Researcher: The target is a DUF7662 domain-containing protein from Geodermatophilaceae, possibly just one domain of it: MSKYDPLEQWLRDPRRGDEATLGFADVEELLGASLPASAGRHRAWWANDPTHVHARAWLHAGWVVDAVDQRSLRVRFRRAA

The starting antibody Fv, with heavy (HC) and light (LC) chains each numbered sequentially, is: VH: QVQLVQSGAEVKKPGSSVKVSCKASGGTSDYNDFSWVRQAPGQGLEWMGWIDPDEDEINYAQKFQGRVIITADESSNTAYMELNSLKSEDTAVYYCAKTDYGELPGVSILSSIGLGIWGQGTMVTVSS VL: DIVLTQTPLSLPVSLGDQASISCRSSQSLVDSLGQNSLHWYLQKPGQSPKLLIYKVSNRYSGVPDRFSGSGSGTDFTLKISRVEAEDLGVYFCSQVTESPNYTFGAGTKLELK

A model of the two together, with the target as the first chain:
């Protein structure tokens, strides 16, 4: 069971549209836990890299990150075609 | 540019242990993970394991499971690889390496692009 | 476990020759983004490995255009259109398809005849 399972389940909801923009605080609320400091400091934390446990959560749900803004603390998810 | 600087060469007896350090310095690191890869003289590359300190995740190659311990100290940007119960077959150069990241042509999303950053290597010689 | 098989293991050449190195995978290397996670490294004598080609066909920064990569699924090829002295060394293919577990081919030594 991964810390990121709640995000995966949220994205798997079939009623969700093709795009979802969340603040980092919204993501933390879904997780019930803080994001690591790297989420705010390193753009590569948000890379669509299946070797990262957090990236596997959105990738296995059928989504990708297609934008991140670490100044405004927002992330955009998009369904992988 | 991130640089990986490893501890110096070591000579060890069979049955002992070695601990190699790898410090990331200079420039901005793309991510905090580290891989360890070894190469015996005249041989190919063997991946040993990987650590992601941000996620508290560690993976070891099956060959080294039970003998290798990989740790990291985030405050000093340093990773460590300890190999126990050394045999003469463990004589090798030990490298640390980091994944590089970039956007692929025609795709505006960030992806991993392989081990782009390598330490200089640490020679470990195991002999009686 | 994914096994990468490189052929040939030794490739003697003359400078100016075209060279071709094969890497064959025991399983498909398609990742979650539909990309083949197959990379090529060059290790020159006395040096650390250096990333050369990533995700089959993309040249890493500073890599000359005489290097090209191709293939898909399980069969991959690295080509050098005109070998120069600086190209001599050992070429490794690699994959990281699931989790961080890298696998390397055994290497192909490009050396002068």
């Amino acid at each position: 069971m991964s810390k990121y399972d709640p995000l995966e389940q949220w994205l798997r909801d079939p009623r969700r549209g093709d795009e979802a923009t969340l603040g980092f605080a919204d993501v933390e609320e879904l997780l019930g836990a803080s994001l690591p400091a790297s989420a705010g400091r390193h753009r590569a934390w948000w890379a669509n890299d299946p070797t990262h446990v957090h990236a596997r959560a959105w990738l296995h749900a059928g989504w990708v990150v297609d934008a991140v803004d670490q100044r405004s603390l927002r992330v955009r998810f998009r369904r992988a075609a | 540019q991130v640089q990986l600087v490893q501890s110096g060469a070591e000579v060890k007896k069979p049955g002992s242990s070695v601990k190699v350090s790898c410090k990331a310095s200079g420039g901005t690191s793309d991510y905090n993970d580290f891989s360890w890869v070894r190469q015996a003289p005249g041989q190919g590359l063997e991946w040993m394991g990987w650590i992601d300190p941000d996620e508290d995740e560690i993976n070891y190659a099956q060959k080294f499971q039970g003998r290798v311990i990989i740790t990291a100290d985030e405050s000093s940007n340093t990773a460590y690889m300890e190999l126990n119960s050394l045999k003469s077959e463990d004589t090798a150069v030990y490298y640390c390496a980091k994944t590089d990241y970039g956007e692929l042509p025609g795709v505006s999303i960030l992806s991993s692009i392989g081990l782009g950053i390598w330490g200089q290597g640490t020679m470990v010689t195991v002999s009686s | 476990d994914i096994v990468l098989t490189q052929t040939p293991l030794s490739l003697p050449v003359s400078l100016g020759d075209q060279a071709s190195i094969s890497c064959r995978s025991s399983q498909s290397l398609v990742d979650s983004l539909g990309q083949n996670s197959l990379h090529w490294y060059l290790q020159k004598p006395g040096q650390s490995p250096k990333l050369l080609i990533y995700k089959v066909s993309n040249r890493y920064s500073g890599v000359p255009d005489r290097f090209s990569g191709s293939g898909s699924g399980t069969d991959f090829t690295l080509k050098i259109s005109r070998v120069e002295a600086e190209d001599l060394g050992v070429y490794f293919c690699s994959q990281v398809t699931e989790s961080p577990n890298y696998t390397f081919g055994a290497g192909t030594k490009l050396e002068l005849k």

Modeller: Every structure and binding outcome here is a computed prediction, not a measurement.

Researcher: The first variant combines HC N32Q, E55Q and S112I. On the target, Asn32 hydrogen-bonds to Ser38, Glu55 to Tyr4, Trp45 and His54, and Ser112 rests against Asp49. What happens?

Modeller: It ranks lower, so the starting sequence remains the working design. Gln32 makes no lasting contact, Gln55 loses the bond to target Trp45, and Ile112 still meets target Asp49. Lost hydrogen bonds may be responsible, but the substitutions cannot be separated.

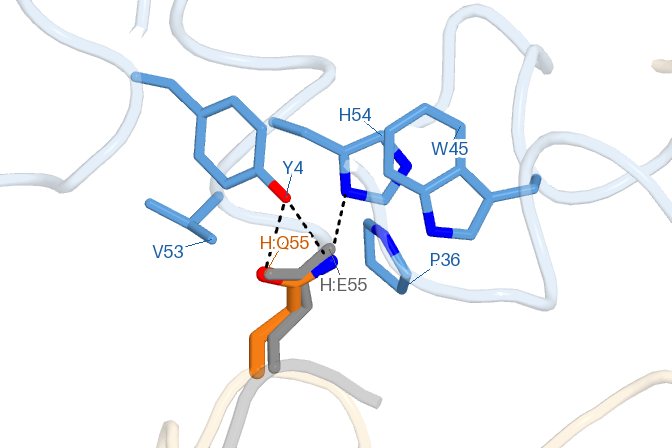
HC E55Q near target Tyr4, Trp45 and His54, with the old side chain gray, the new one orange and target residues blue. These views use one predicted model apiece and draw its polar contacts as dashes; a bond that most other predictions lack is treated as absent in the text.

Researcher: What about HC E55L alone? Besides its hydrogen bonds, this CDR-H2 glutamate lies against target Tyr4, Val53 and His54.

Modeller: Computed binding goes down sharply. Leucine touches target His52 and His54 but cannot accept hydrogen bonds, and the neighboring salt bridge from HC Glu57 to target Arg56 disappears. This site apparently needs a polar partner.

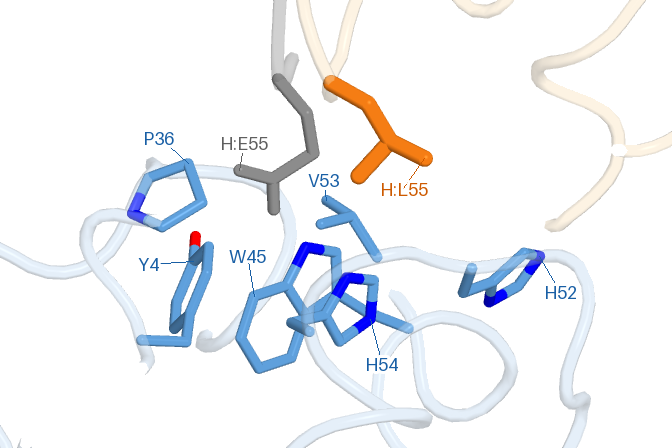
HC E55L among target Tyr4, Trp45, His52 and His54.

Researcher: In CDR-H1, HC Ser29 has a backbone hydrogen bond with target His42. How does S29N fare?

Modeller: It is predicted to stabilize the complex and becomes the working design. Asn29 only grazes target Ala44, while HC Ile109 gains contact with target Val64. The local contacts do not explain the improvement.

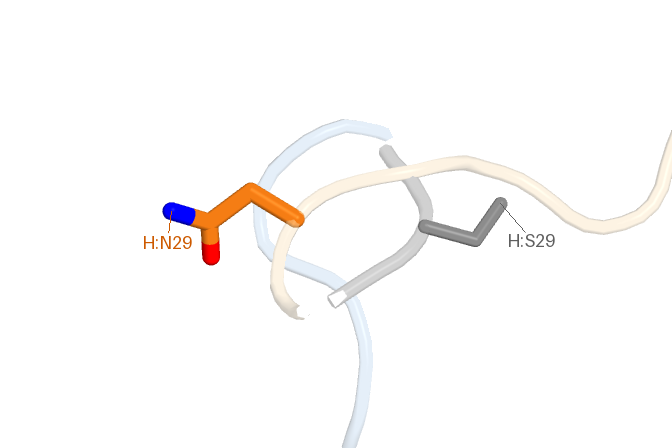
HC S29N, with the old binder laid onto the new pose and no target residue close enough to draw.

Researcher: Next is HC L110A in CDR-H3. The leucine sits against target Arg43 and Ala47 and bonds backbone to backbone with Asn48.

Modeller: This is expected to reduce affinity and is dropped. Alanine merely brushes those residues, and the backbone bond goes. A larger side chain probably holds the loop where that bond can form.

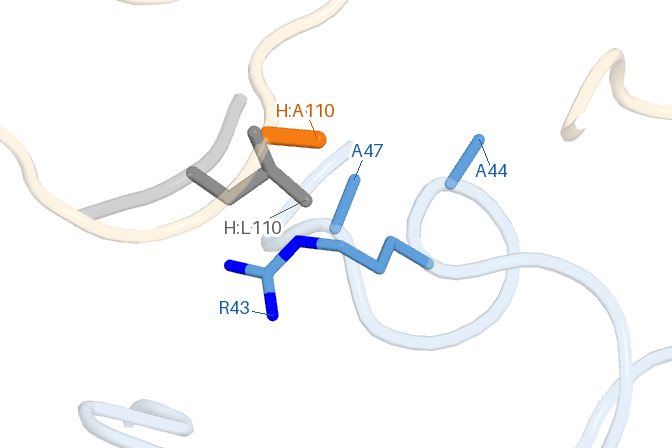
HC L110A beside target Arg43, Ala44 and Ala47.

Researcher: And HC D30T, Y31W and E57R together? Asp30 skims target His42 and Ala44, Tyr31 leans on target Trp45 and His52, and Glu57 touches target Val53.

Modeller: The variant ranks lower and is set aside. Thr30 makes a backbone bond with target His42, and Trp31 extends to target Ala44 and His54. However, Arg57 puts positive charge near target Arg56, and HC Glu55 loses its bond to target Trp45. Either could outweigh the added packing.

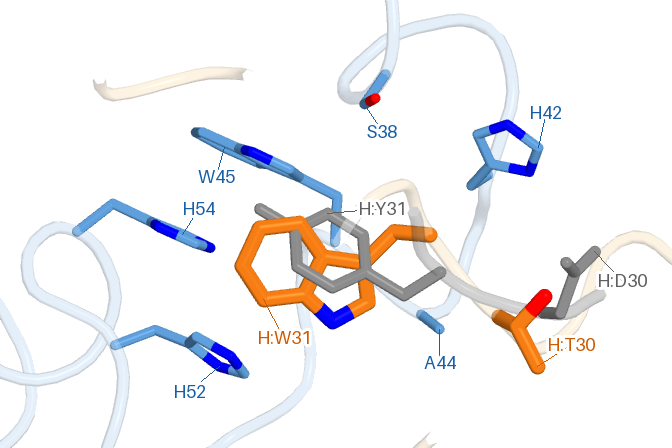
HC Y31W and D30T near target His42, Ala44, Trp45 and His52.

Researcher: HC Ser108, in CDR-H3, has no persistent target contact. What does S108G do?

Modeller: Computed binding goes up, and this becomes the working design. Gly108 lightly touches target Asn48 and the strand from Val64 to Asp66, while LC Leu33 settles against target Asn48. Glycine's small size and flexible backbone may let the loop approach more closely.

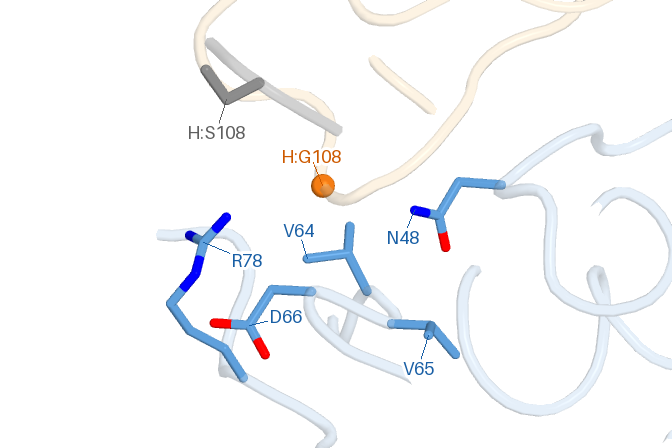
HC S108G near target Asn48, Val64, Val65 and Asp66, with the old binder laid onto the new pose.

Researcher: HC Tyr101 covers target Ala44, Ala47, Asp49 and His52, hydrogen-bonding to the last two. What about Y101A?

Modeller: It is predicted to destabilize the complex greatly and is discarded. Only a faint contact with target Ala44 remains, and HC Glu103 loses its salt bridge to target Arg43. Tyrosine likely suits this spot because its ring covers the alanines while its hydroxyl can reach polar neighbors.

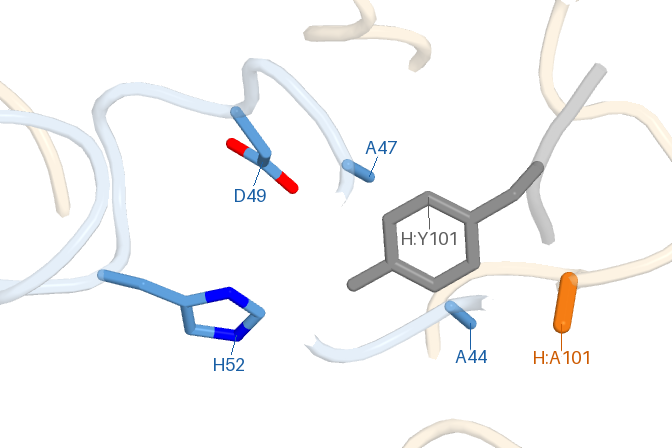
HC Y101A facing target Ala44, Ala47, Asp49 and His52.

Researcher: How about HC D33M, where the aspartate only just reaches target His52?

Modeller: It ranks lower, so Asp33 stays. Methionine makes the same marginal contact, but HC Glu55 no longer packs against target His54, and HC Tyr101 loses its bond to target Asp49. The longer, nonpolar side chain may unsettle these neighbors.

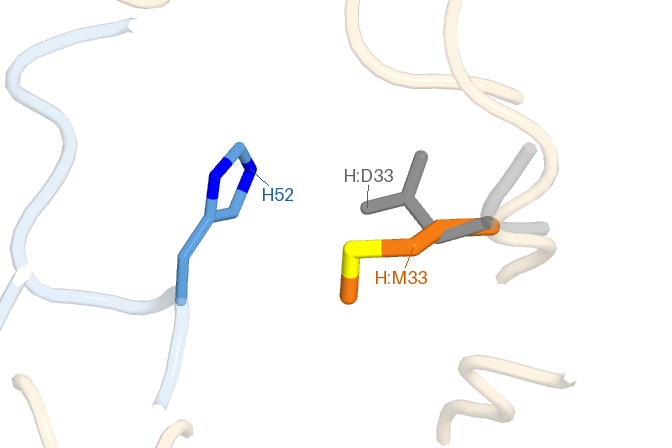
HC D33M next to target His52.

Researcher: Now HC L110F. The leucine currently lies across target Arg43, Ala44 and Ala47, with its backbone bonded to Asn48.

Modeller: Computed binding is essentially unchanged, and leucine is retained. Phenylalanine preserves the packing and the backbone bond. Considering the alanine result too, this position seems to need hydrophobic bulk without requiring one exact shape.

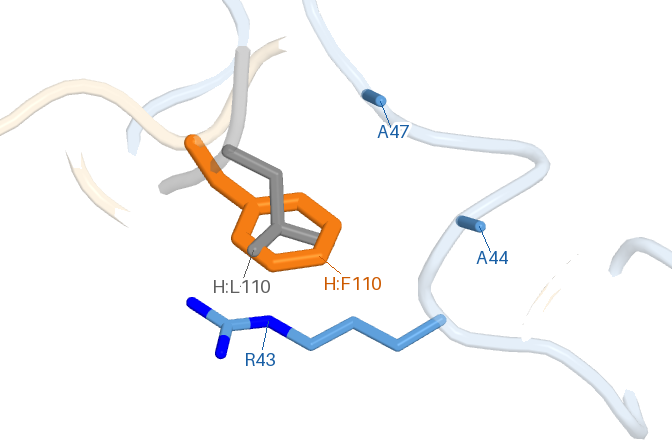
HC L110F beside target Arg43, Ala44 and Ala47.

Researcher: Take HC D30W, Y31H and G106A. Asp30 now has a backbone bond with target His42, Tyr31 contacts target Ala44, Trp45, His52 and His54, and Gly106 has no regular partner.

Modeller: The combination is expected to reduce affinity and is not kept. Trp30 rests on target His42, His31 retains only target Trp45 and His52, and Ala106 grazes target Arg43 and Asn48. HC Glu55 loses its bonds to target Trp45 and His54, a plausible cost that cannot be assigned to one substitution.

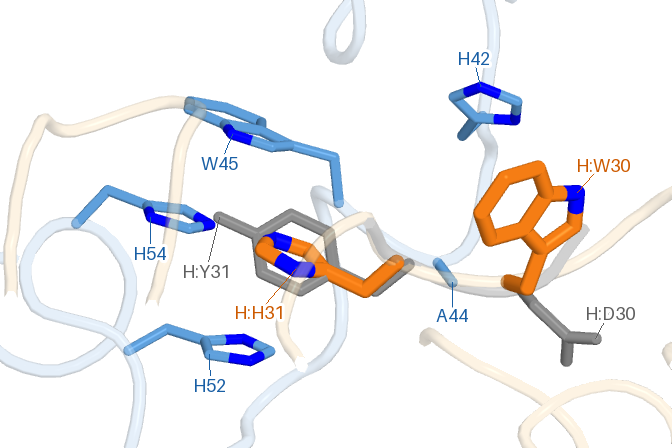
HC Y31H and D30W near target His42, Trp45, His52 and His54.

Researcher: What of HC Y31I, N32D and I109M? Tyr31 has those same contacts, and Asn32 bonds to target Ser38. Ile109 nestles against target Arg43, Trp46 and Val65 through Val68, pairing its backbone with Val65.

Modeller: Computed binding goes down, leaving the working design as it is. Ile31 keeps only target Trp45, Asp32 loses the hydrogen bond, and Met109 packs only against target Val64. All three positions give up contacts, so any could contribute.

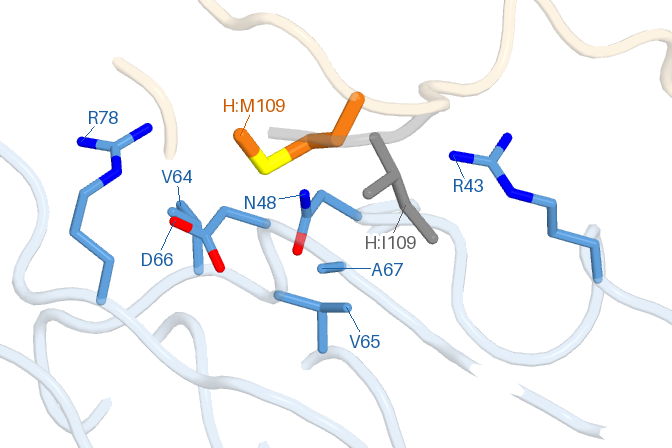
HC I109M near target Arg43, Val64, Val65 and Asp66.

Researcher: Next come HC Y101E and S111N with LC E98K. Tyr101 spans its patch from target Ala44 to His52, and Ser111 brushes target Asn48. LC Glu98 touches target Pro50 and hydrogen-bonds with target Arg56 and His60.

Modeller: This ranks far lower and is rejected. The binder shifts position, and each new side chain makes only glancing contact. Glu101 brings negative charge toward the target Asp49 region, and Lys98 brings positive charge toward Arg56. Both could be unfavorable, though losing the tyrosine may be enough.

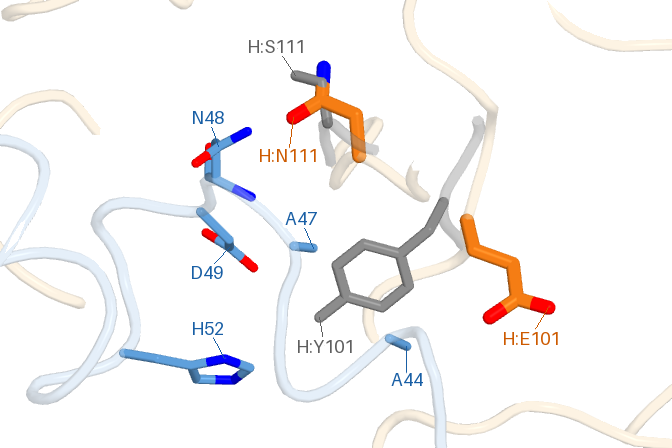
HC Y101E and S111N near target Ala44, Ala47, Asn48 and Asp49.

Researcher: And HC G108L? The glycine lightly touches target Asn48 and Val64 through Asp66.

Modeller: It is expected to reduce affinity substantially, so glycine stays. Leucine finds no stable contact, and LC Glu98 loses hold of target Arg56. Glycine ranks above both serine and leucine, suggesting that the loop needs compactness or backbone freedom here.

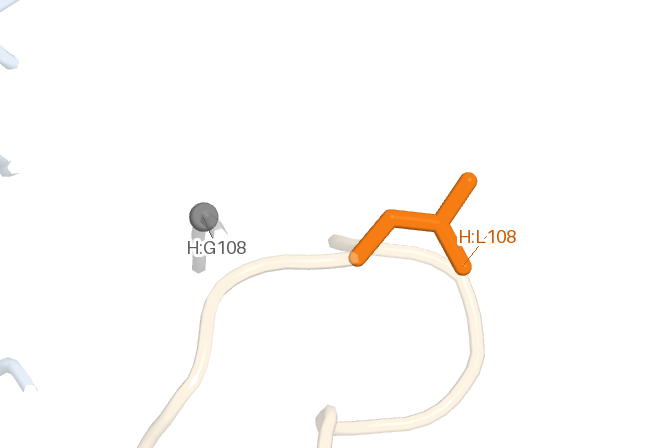
HC G108L, with the old binder laid onto the new pose and no target residue within drawing range.

Researcher: Consider HC E55R, Y101S and S112F. Glu55 bonds to target Tyr4, Trp45 and His54, Tyr101 bonds to target Asp49 and His52, and Ser112 touches that same Asp49.

Modeller: Computed binding falls steeply, and the variant is abandoned. Its predicted placement is too uncertain to describe new contacts. Replacing Glu55 or Tyr101 alone is already costly, so losing both is a likely explanation.

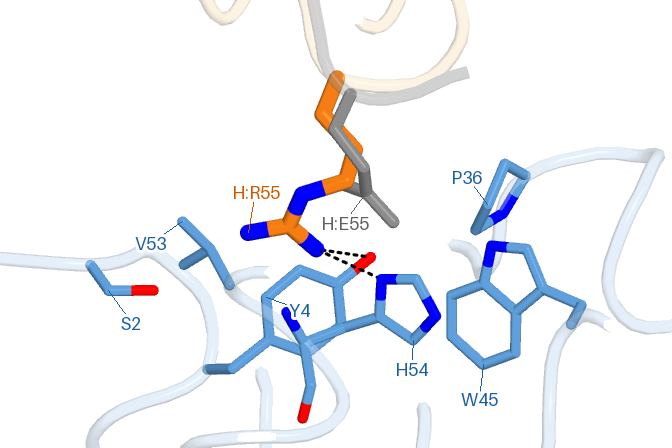
HC E55R near target Tyr4, Trp45, Val53 and His54.

Researcher: What about HC Y31S and I113R with LC N101S? Tyr31 lies against target Ala44, Trp45, His52 and His54, while the other two have no consistent target contact.

Modeller: The set is predicted to stabilize the complex, and all three enter the working design. Ser31 just skims target Ala44 and His52, and the other two still make no lasting contact. HC Asp33 now bonds to target His52, and HC Asp54 meets target Pro36. Those contacts also appear in lower-ranking variants, so they do not fully explain the gain, and no single substitution can be credited.

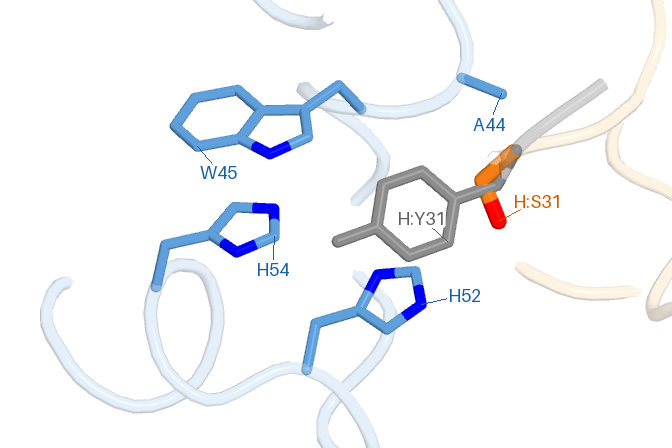
HC Y31S near target Ala44, Trp45, His52 and His54.

Researcher: HC Asp54 rests against target Pro36 and Trp45 and hydrogen-bonds to Ser38. How does D54M do?

Modeller: It ranks lower and is not adopted. Methionine touches target Pro36 and Ser38 but loses the hydrogen bond and the Trp45 contact. A short polar side chain probably suits the serine hydroxyl better.

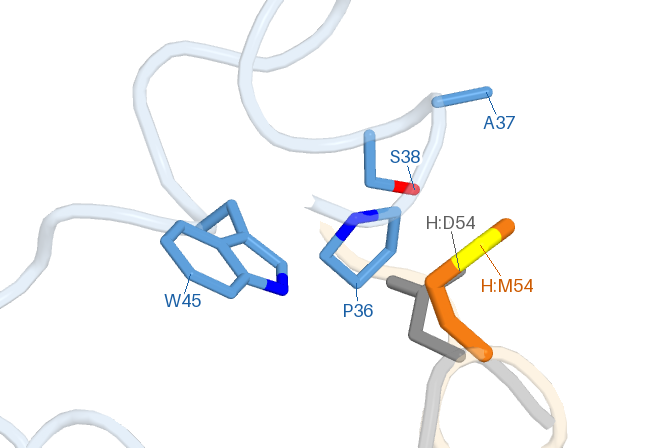
HC D54M beside target Pro36, Ser38 and Trp45.

Researcher: And HC I109K? The isoleucine now contacts target Asn48, Val64 and Asp66.

Modeller: Computed binding stays about level, so isoleucine remains. Lysine still lies against target Val64 and Asp66, but no salt bridge appears, and some neighboring hydrogen bonds to target Asn48 go. Its hydrocarbon stem may supply comparable packing.

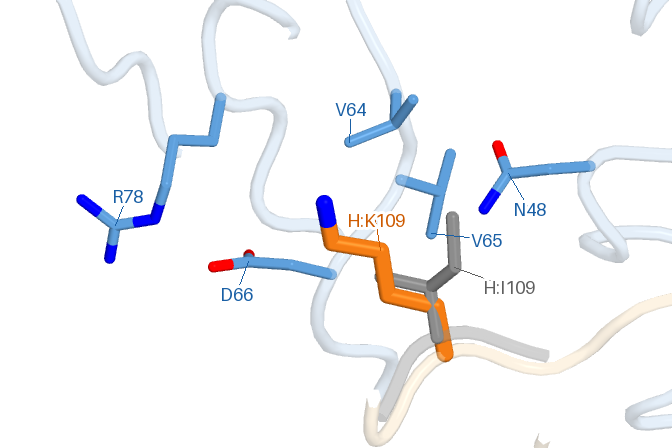
HC I109K near target Asn48, Val64 and Asp66.

Researcher: Which design comes out best overall?

Modeller: The one carrying HC S29N, Y31S, S108G and I113R with LC N101S. It ranks far higher than the start, and its interface is predicted with confidence: VH: QVQLVQSGAEVKKPGSSVKVSCKASGGTNDSNDFSWVRQAPGQGLEWMGWIDPDEDEINYAQKFQGRVIITADESSNTAYMELNSLKSEDTAVYYCAKTDYGELPGVGILSSRGLGIWGQGTMVTVSS VL: DIVLTQTPLSLPVSLGDQASISCRSSQSLVDSLGQNSLHWYLQKPGQSPKLLIYKVSNRYSGVPDRFSGSGSGTDFTLKISRVEAEDLGVYFCSQVTESPSYTFGAGTKLELK

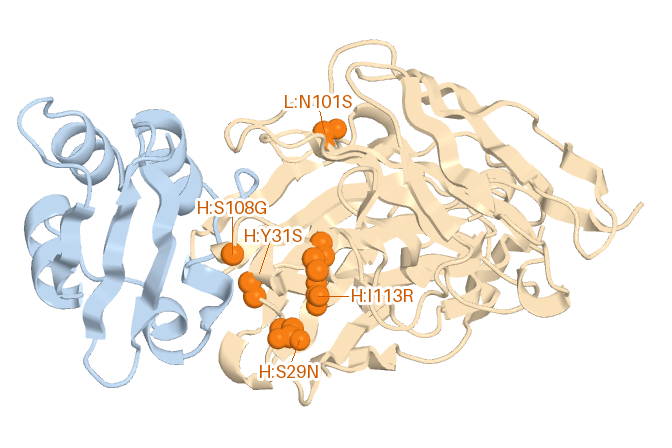
The whole final complex, with the target pale blue, the binder pale orange and side chains that differ from the start as orange spheres.

Researcher: What does this target want from a binder?

Modeller: The predictions favor glutamate at HC 55, hydrogen-bonding to target Tyr4 and His54, and tyrosine at HC 101, covering target Ala44 and Ala47 while bonding to Asp49. Around these, they favor short polar side chains: HC Asn32 and Asp54 at target Ser38, and HC Asp33 at target His52. LC Glu98 adds contacts with target Arg56 and His60, although its role is not isolated.

In CDR-H3, they favor glycine at HC 108 and leucine or phenylalanine at HC 110, whose backbone pairs with target Asn48. HC 109 accepts isoleucine or lysine, and HC 31 need not be aromatic, at least in the final combination.

They disfavor nonpolar replacements at HC 33, 54 and 55, shrinking HC 101 or 110, and bulk at HC 108. Positive charge near target Arg56 also looks risky, though it appears only alongside other substitutions.